The target is the CRISPR-associated endoribonuclease Cas2: MAYLVDYDIADPKRLRKVAWACEDFGLRKQYSVFFCRLSATDLVRLRSRLYDIVDLDRDQVLFRATLQAVRGPDQGNRAADRAA

The starting binder is a nanobody, numbered sequentially along its chain: QVQLVESGGGSVQAGGSLRLSCAASGTVSSIFIMGWFRQAPGKEREGVAALITRDGRTYYADSVKGRFTVSLDNAKNTVYLQMNSLKPEDTALYYCAATLGLPRRRFSESQFNYWGQGTQVTVSA

Computed backbone of the complex, before any changes:
Amino acid sequence: MAYLVDYDIADPKRLRKVAWACEDFGLRKQYSVFFCRLSATDLVRLRSRLYDIVDLDRDQVLFRATLQAVRGPDQGNRAADRAA
Amino acid sequence: QVQLVESGGGSVQAGGSLRLSCAASGTVSSIFIMGWFRQAPGKEREGVAALITRDGRTYYADSVKGRFTVSLDNAKNTVYLQMNSLKPEDTALYYCAATLGLPRRRFSESQFNYWGQGTQVTVSA
Repeated sequence: MAYLVDYDIADPKRLRKVAWACEDFGLRKQYSVFFCRLSATDLVRLRSRLYDIVDLDRDQVLFRATLQAVRGPDQGNRAADRAA
Repeated sequence: QVQLVESGGGSVQAGGSLRLSCAASGTVSSIFIMGWFRQAPGKEREGVAALITRDGRTYYADSVKGRFTVSLDNAKNTVYLQMNSLKPEDTALYYCAATLGLPRRRFSESQFNYWGQGTQVTVSA
């Protein structure tokens, strides 16, 4: 399933950790938005890592299911990353 | 995806109790937080209570703390809202909601992916 992962993190250190975790699962589309194609297992893994990082008093992470193809509005992809 | 069905609403006198249920079906393993919102006539929908499915942590609006209890039956994928010491101001449509993500503790409805149709709770003086 394809997801947009959209986060709002108040602390710069936590923000970097969140972004680094998302990079293992998908491709950045905007400053705080990743496009991730996640199995049910991958969703649980990513969310578990993010839960250990964030402060829910100040931070949020939204997962929105989408039908948009991986090659849609962003051509920065893992294949290009791996080949580089 | 996820479907949510509420039940247990009704009419009760002030001081009484009601127990709401919300049964989840579909891809329920993907749910991280289940919760309850309510909307009184002419008011905006507000968060009431929520439960993190992984560790059982709960959160409550200040207006219901000590009176309402949210709980989860994992075997049935059902969340409950036990409402005690009900007051007329608790009268509202109560909605079950679920999210895949990590909403802020003082969460808004925009942070939730899935919603039920609502169940009416009416508390008479």

None of these binders has been made or tested, so every structure and binding effect here is a prediction.

### Variant 1: CDR1 and CDR3

Against the target, the S29E, F32L, L102G, N113K variant is predicted to perform far worse than the starting design. It has no reliable bound structure, so there are no new contacts to inspect.

Originally, the binder's Phe32 and Leu102 both lie against target Arg47 and Tyr51, with Leu102 also reaching Leu50 and Val61. Binder Ser29 only grazes Arg47, and Asn113 hydrogen-bonds to the backbone of target Phe63. Shrinking Phe32 and Leu102 plausibly strips out hydrophobic contact, but no swap can be blamed individually.

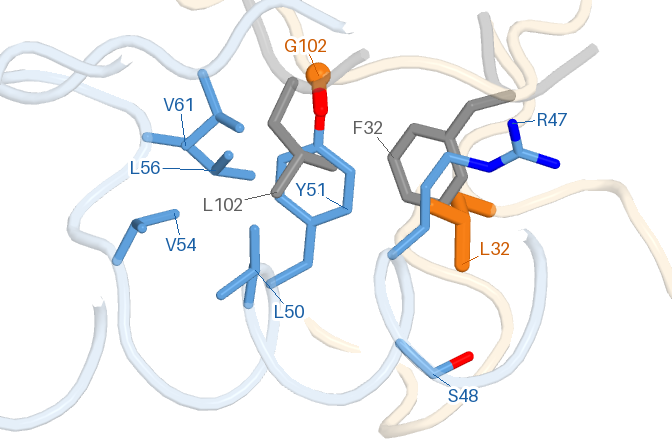
L102G and F32L near target Arg47, Leu50, Tyr51 and Val61, with old side chains gray, new ones orange and target residues blue. The close-ups each come from a single predicted structure, whose polar contacts are dashed; the text goes by what most predictions agree on, which may be fewer bonds.

### Variant 2: CDR1 and CDR3

The combination I31E, G101I, R104Q, R105Y hurts predicted binding badly, again leaving no trustworthy pose. The binder's Ile31 and Gly101 have only marginal contacts to lose. Its Arg104 and Arg105, however, form salt bridges with target Asp8 and Asp57, respectively. Neutral replacements cannot pair those charges, which may be part of the problem.

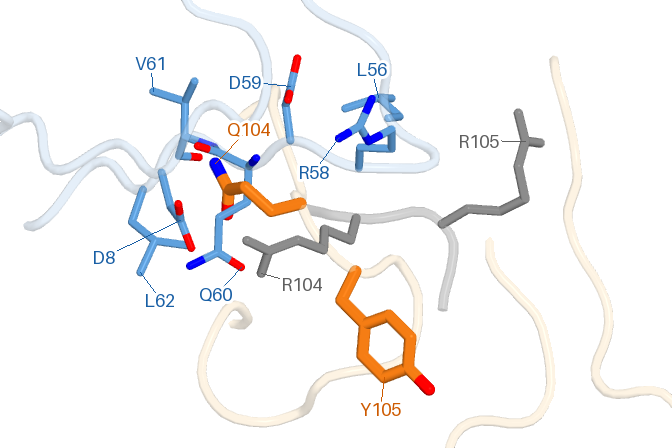
R104Q and R105Y laid onto the earlier design's pose, near target Asp8, Leu56, Arg58, Asp59 and Gln60.

### Variant 3: CDR3

Basically, F112Y pushes predicted binding upward. The swap adds a hydroxyl to a CDR3 ring that has no steady contact with the target before or after, so the contacts don't explain the gain. An effect on loop shape is possible. Tyr112 is carried forward in the best design so far.

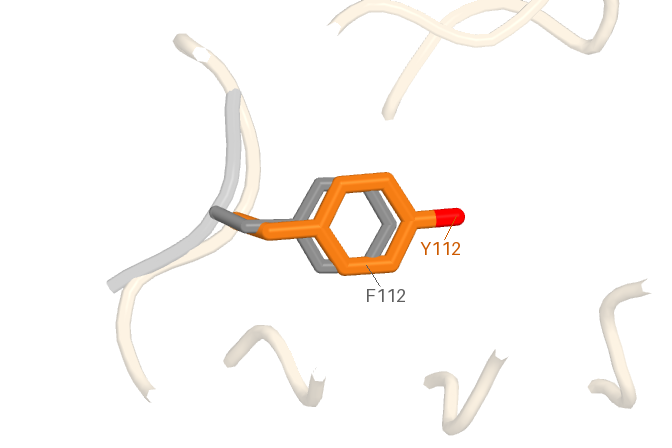
F112Y, with no target residue close enough to draw.

### Variant 4: all three CDRs

As far as modelled binding goes, F32Y, R57L, L100Y, P103H is strongly detrimental. Binder Tyr32 keeps the old ring's contacts, and positions 57 and 103 stay peripheral. Tyr100 retains the backbone hydrogen bond to target Arg47 but gives up leucine's contact with target Tyr3 and Phe63, perhaps because the rigid ring fits poorly. The binder also loses contacts through Ile52, Gln111 and Asn113. The set is dropped.

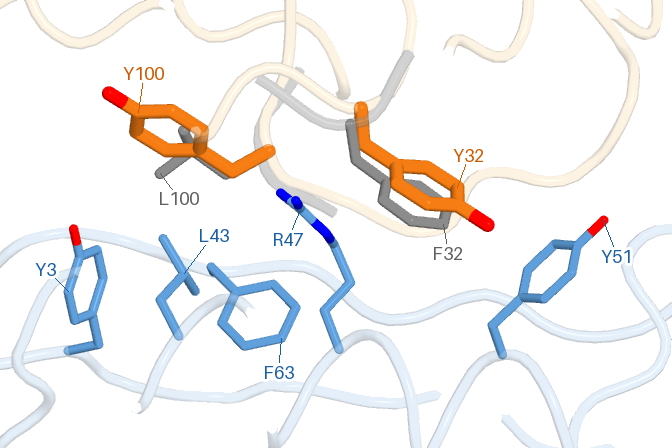
L100Y and F32Y with target Tyr3, Leu43, Arg47, Tyr51 and Phe63.

### Variant 5: CDR3

With G101D and R105W, the binder is computed to perform like the best design so far. Where glycine hardly makes contact, Asp101 rests against target Leu62 and hydrogen-bonds to the Phe63 backbone. Meanwhile, Trp105 loses arginine's salt bridge to target Asp57 and its backbone bond to Leu56, and some binder contacts with target Gln60 disappear. Gains and losses may cancel. Neither swap is kept.

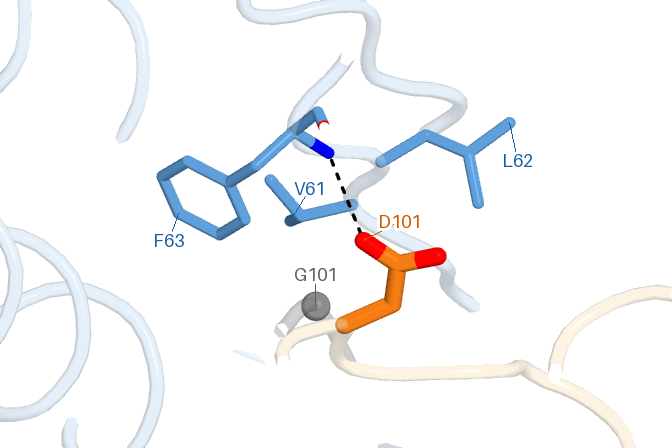
G101D beside target Val61, Leu62 and Phe63.

### Variant 6: CDR3

For L100A, the model expects binding to fall. The binder's backbone bond to target Arg47 survives, but alanine is too short to reach target Tyr3 and Phe63. That lost hydrophobic contact is the likely cost in this setting. The salt bridge to target Asp57 also passes from binder Arg105 to Arg106. Leu100 stays.

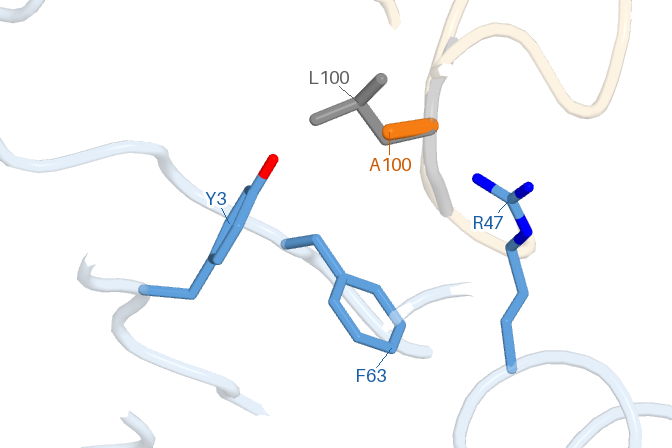
L100A with target Tyr3, Arg47 and Phe63.

### Variant 7: CDR2 and CDR3

The R57Y, L100W, R104N, Q111L variant is predicted to perform far worse than the best design so far. Binder Trp100 spreads across target Tyr3, Leu43, Phe63 and Ala65, but loses the backbone bond to Arg47. Asn104 keeps only a hydrogen bond to target Gln60, giving up the Asp8 salt bridge. Leu111 cannot hydrogen-bond to Gln60 as glutamine does, and Tyr57 stays marginal. The extra hydrophobic contact apparently fails to repay these polar losses.

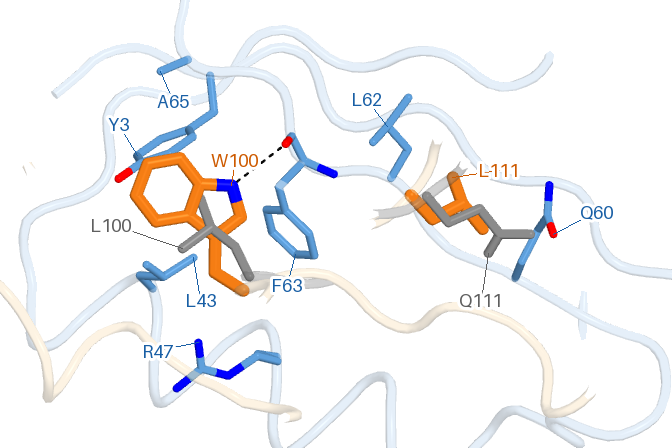
L100W and Q111L with target Tyr3, Leu43, Arg47, Gln60, Leu62 and Phe63.

### Variant 8: CDR3

Pairing L102F with N113G hurts predicted binding severely. Binder Phe102 keeps leucine's contacts and adds target Val54 and Leu56, while Gly113 loses the hydrogen bond to the target's Phe63 backbone. Binder Ile52 and Asp55 also stop resting against target Tyr51. The larger ring might nudge CDR2 away, though its effect can't be separated from the glycine's.

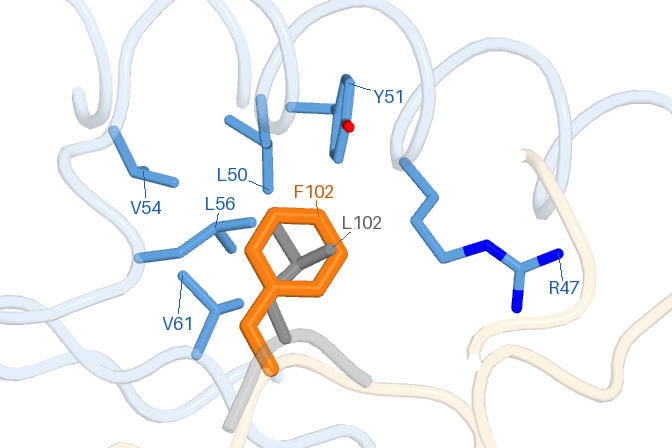
L102F among target Arg47, Leu50, Tyr51, Val54, Leu56 and Val61.

### Variant 9: CDR2 and CDR3

Together, R57P and R104H push modelled binding downward. Binder position 57 only brushes target Tyr51 either way, although proline could strain the loop. His104 settles against target Asp57 and Arg58, abandoning Asp8 and Gln60. Histidine is shorter than arginine and mostly uncharged, so it probably can't sustain the Asp8 salt bridge.

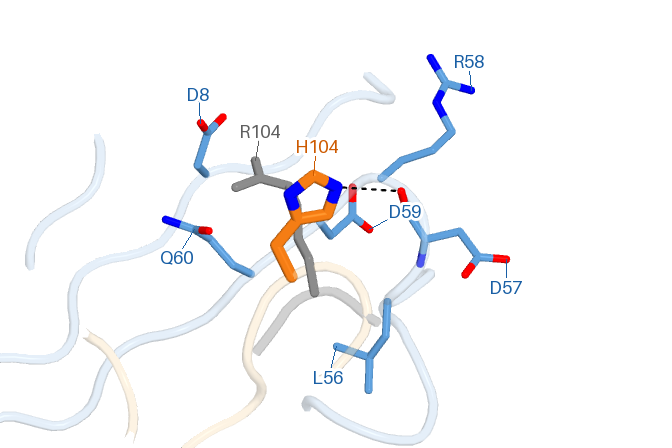
R104H with target Asp8, Asp57, Arg58, Asp59 and Gln60.

### Variant 10: CDR3

For predicted binding, R104K with R105K is detrimental. Binder Lys104 still lies along target Arg58, Asp59 and Gln60, but without the Asp8 salt bridge or arginine's hydrogen bonds. Lys105 makes no lasting contact. Both swaps preserve charge, which suggests that the reach and hydrogen-bonding geometry of arginine matter at one or both positions.

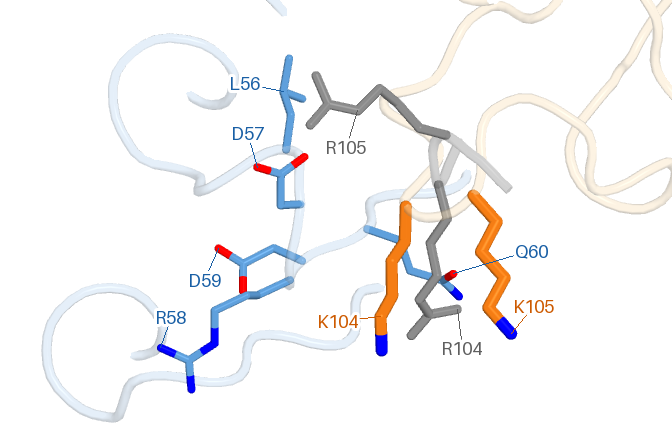
R104K and R105K near target Leu56 through Gln60, with the old binder laid onto the new pose.

### Variant 11: CDR2 and CDR3

Carrying D55Y, L100F, R104L and R105N, the binder is expected to underperform the best design so far by a wide margin. Its Tyr55 touches target Tyr51 without aspartate's hydrogen bond, Phe100 misses target Tyr3 and Phe63, and Leu104 cannot form the Asp8 salt bridge. Asn105 keeps the backbone bond to target Leu56 while binder Arg106 takes over Asp57. Binder Arg54 also lets go of target Ser48, Tyr51 and Asp52, so the damage looks widespread.

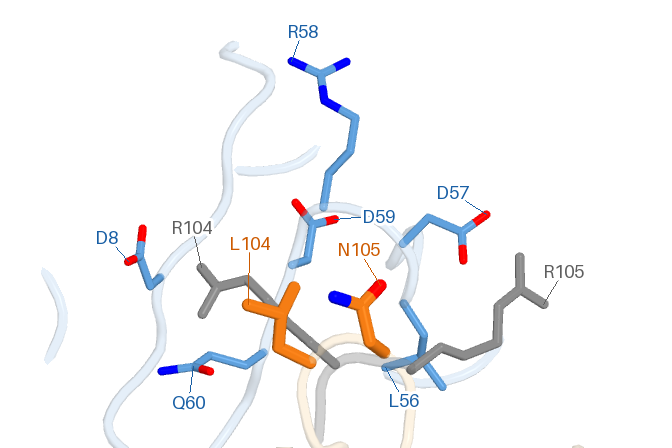
R104L and R105N with target Asp8 and Leu56 through Gln60.

### Variant 12: CDR2 and CDR3

For I52R with R104D, the model expects binding to fall sharply, and no dependable complex emerges. Binder Ile52, a hydrophobic contact for target Tyr51, becomes long and charged. Asp104 would put a negative charge near target Asp8 and Asp59. Repulsion is a reasonable guess, but either swap could contribute.

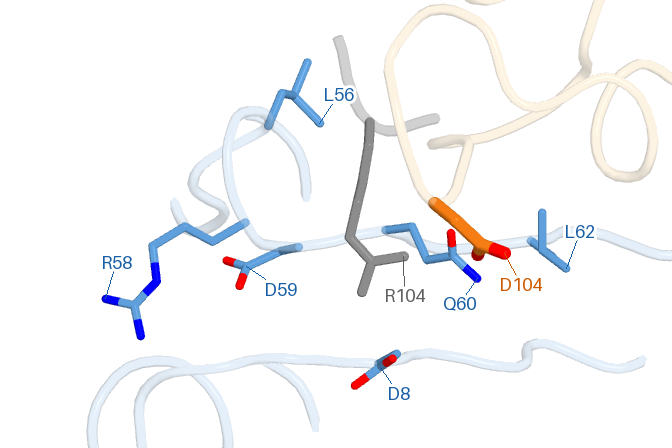
R104D laid onto the earlier design's pose, near target Asp8, Arg58, Asp59 and Gln60.

### Variant 13: CDR1 and CDR3

The S30I, L100A, G101S, N113D variant is predicted to perform better than the best design so far. Binder Ile30 keeps the backbone bond to target Arg47 and adds hydrophobic contact with Ala40. Ala100 now touches target Leu43 instead of Tyr3 and Phe63. Ser101 leans on target Leu62 and hydrogen-bonds to the Phe63 backbone, a bond that position 113 gives up. Binder Gln1 also gains a hydrogen bond to target Tyr3.

Since L100A alone is unfavorable, the accompanying swaps presumably compensate for it or change how it fits. All four are carried forward.

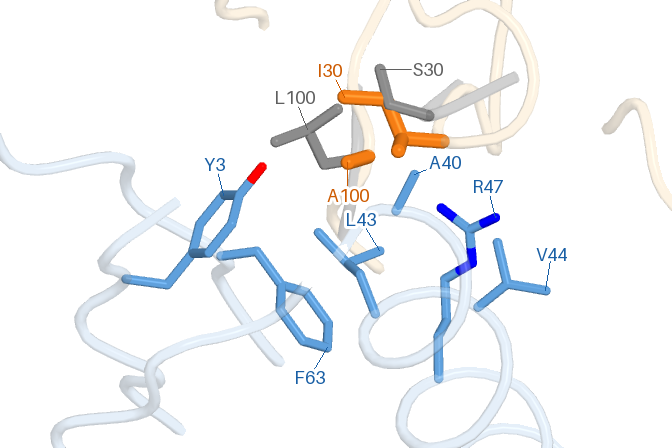
L100A and S30I with target Tyr3, Ala40, Leu43, Arg47 and Phe63.

### Variant 14: CDR3

On its own, S101F hurts predicted binding badly. The ring reaches target Tyr3, Leu43 and Phe63, but serine's Leu62 contact and hydrogen bond to Phe63 are gone. Binder Leu102 also loses its backbone pairing with target Val61, and Arg104 loses Asp8. Bulk here seems to pull CDR3 out of alignment with the target strand. Ser101 stays.

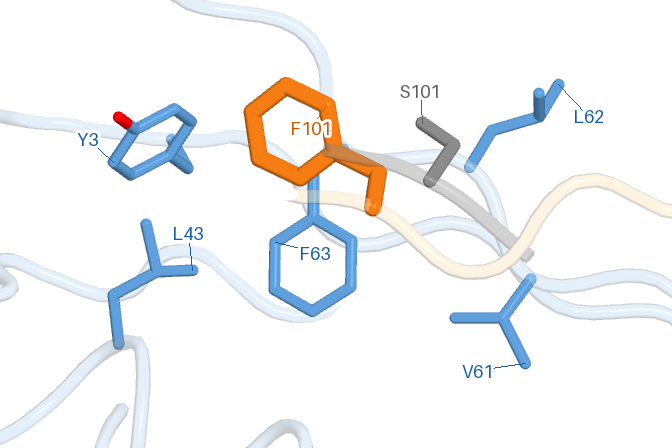
S101F with target Tyr3, Leu43, Val61, Leu62 and Phe63.

### Variant 15: CDR1 and CDR3

F32Y and A100W push computed binding steeply downward. Binder Tyr32 keeps its contacts with target Arg47 and Tyr51. Trp100 covers target Tyr3, Leu43 and Phe63, but once again the backbone bond to Arg47 is lost, as is binder Arg54's salt bridge to target Asp52. Tryptophan may be too large here, although the new hydroxyl at 32 isn't ruled out.

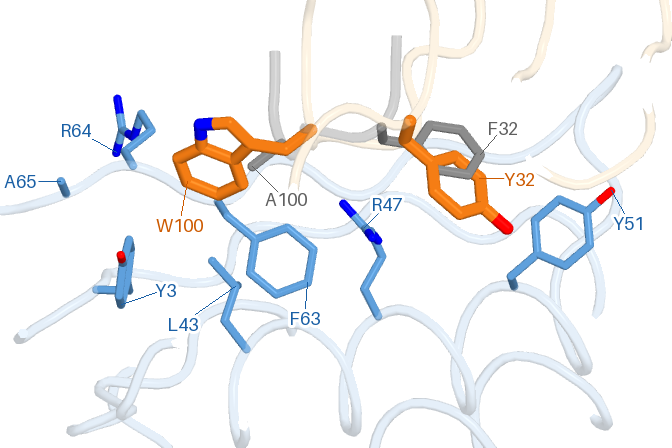
A100W and F32Y with target Tyr3, Leu43, Arg47, Tyr51 and Phe63.

### Variant 16: CDR1

As far as predicted binding goes, I31Y is detrimental. Both side chains only skim target Arg47, so the direct contact explains little. Nearby, binder Ile30 leaves target Ala40 and Leu102 leaves Arg47, while some contacts form elsewhere. The ring may be shifting CDR1. Ile31 stays.

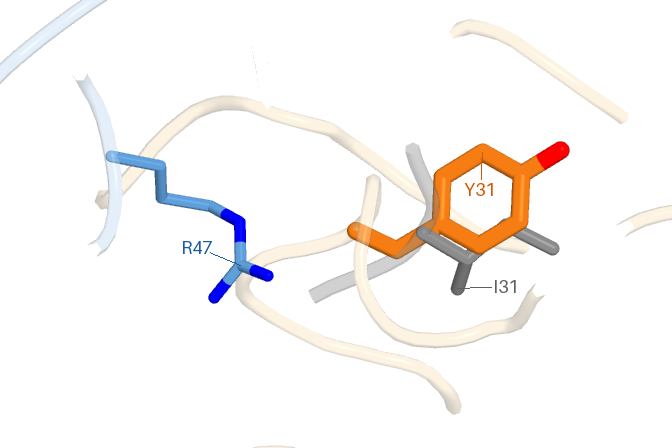
I31Y beside target Arg47.

### Variant 17: CDR3

With A100V and R105N, the binder outperforms the best design so far in the modelling. Val100 keeps alanine's contact with target Leu43 and the backbone bond to Arg47, and also reaches Phe63. A compact branched side chain appears to suit this hydrophobic spot.

Binder Arg105 has no steady contact by this stage, so Asn105, which grazes target Gln60, probably sacrifices little. Binder Ser29 and Arg104 gain backbone bonds to target Arg47 and Gln60, respectively. Both swaps are carried forward and share the credit.

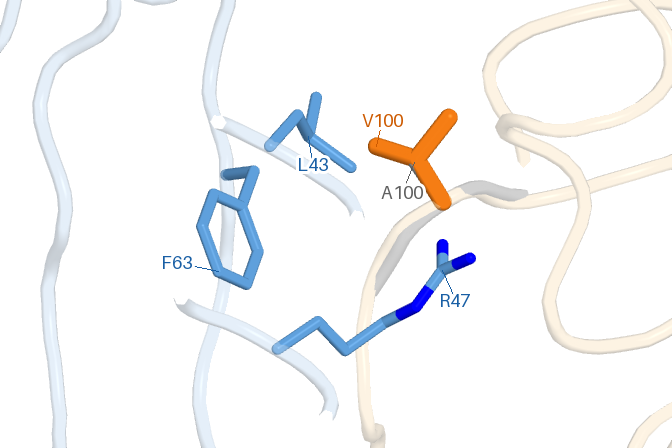
A100V with target Leu43, Arg47 and Phe63.

### Variant 18: CDR1 and CDR3

For S29K with S101T, the model expects binding to fall. Binder Lys29 trades the backbone bond to target Arg47 for contact with Ala40 and a hydrogen bond to Thr41. Thr101 still meets target Leu62 but loses the bond to Phe63, and binder Val100 comes off Leu43 and Phe63. Threonine's extra methyl may disturb the local fit, though Lys29 could also be responsible. Neither swap is kept.

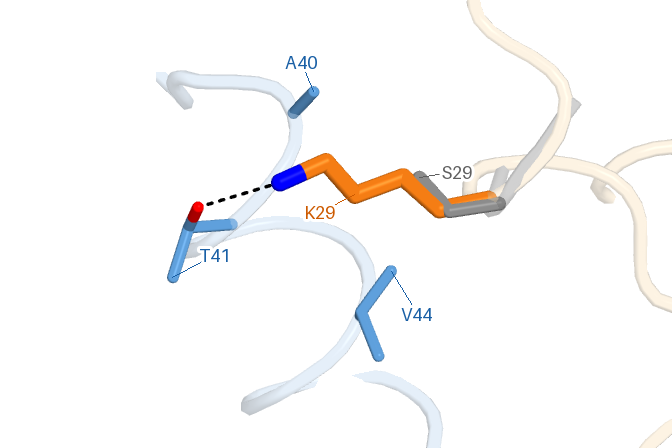
S29K with target Ala40, Thr41 and Val44.

### What Cas2 wants from a binder

The best design overall is variant 17, which differs from the start by S30I, L100V, G101S, R105N, F112Y and N113D. It is predicted to bind far better than the starting nanobody, with a confidently modelled interface.

Its sequence is: QVQLVESGGGSVQAGGSLRLSCAASGTVSIIFIMGWFRQAPGKEREGVAALITRDGRTYYADSVKGRFTVSLDNAKNTVYLQMNSLKPEDTALYYCAATVSLPRNRFSESQYDYWGQGTQVTVSA

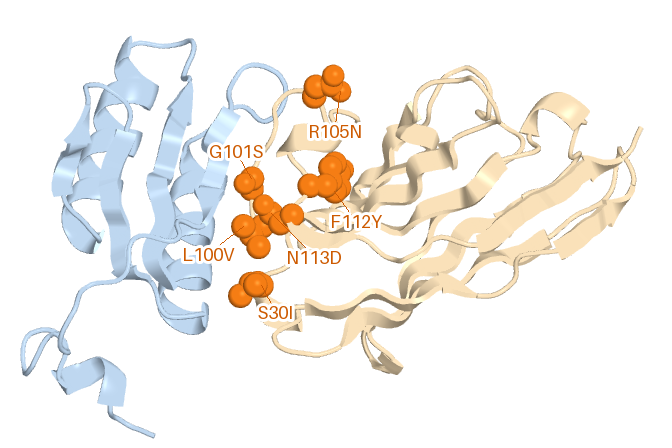
The final complex, with the target pale blue, the binder pale orange and side chains that differ from the start as orange spheres.

Along the target's helix, the predictions favor hydrophobic side chains supported by hydrogen bonds. Binder Ile30 covers target Ala40 and Leu43, while Phe32 and Leu102 lie against Arg47 and Leu56. The binder's backbone bonds to Arg47 at positions 29, 30 and 100. In CDR2, Asp55 and Arg57 hydrogen-bond to target Tyr51, and Arg54 engages Ser48 and Asp52.

Along the target's strand, they favor a CDR3 that sits close: a modest aliphatic residue at 100 for target Leu43 and Phe63, a small polar one at 101 that can bond to the Phe63 backbone, and Leu102 pairing its backbone with Val61. They also favor arginine at 104 for target Asp8, since every variant replacing it fares worse, though always alongside other swaps. Position 105 looks more tolerant, with binder Arg106 able to pair with target Asp57. Tyr112 is favored despite making no steady contact.

The predictions argue against aromatic rings at binder positions 31, 100 and 101, and against replacing Arg104, even with lysine. Added bulk repeatedly makes new contacts here while costing the hydrogen bonds and salt bridges that seem to hold CDR3 in place.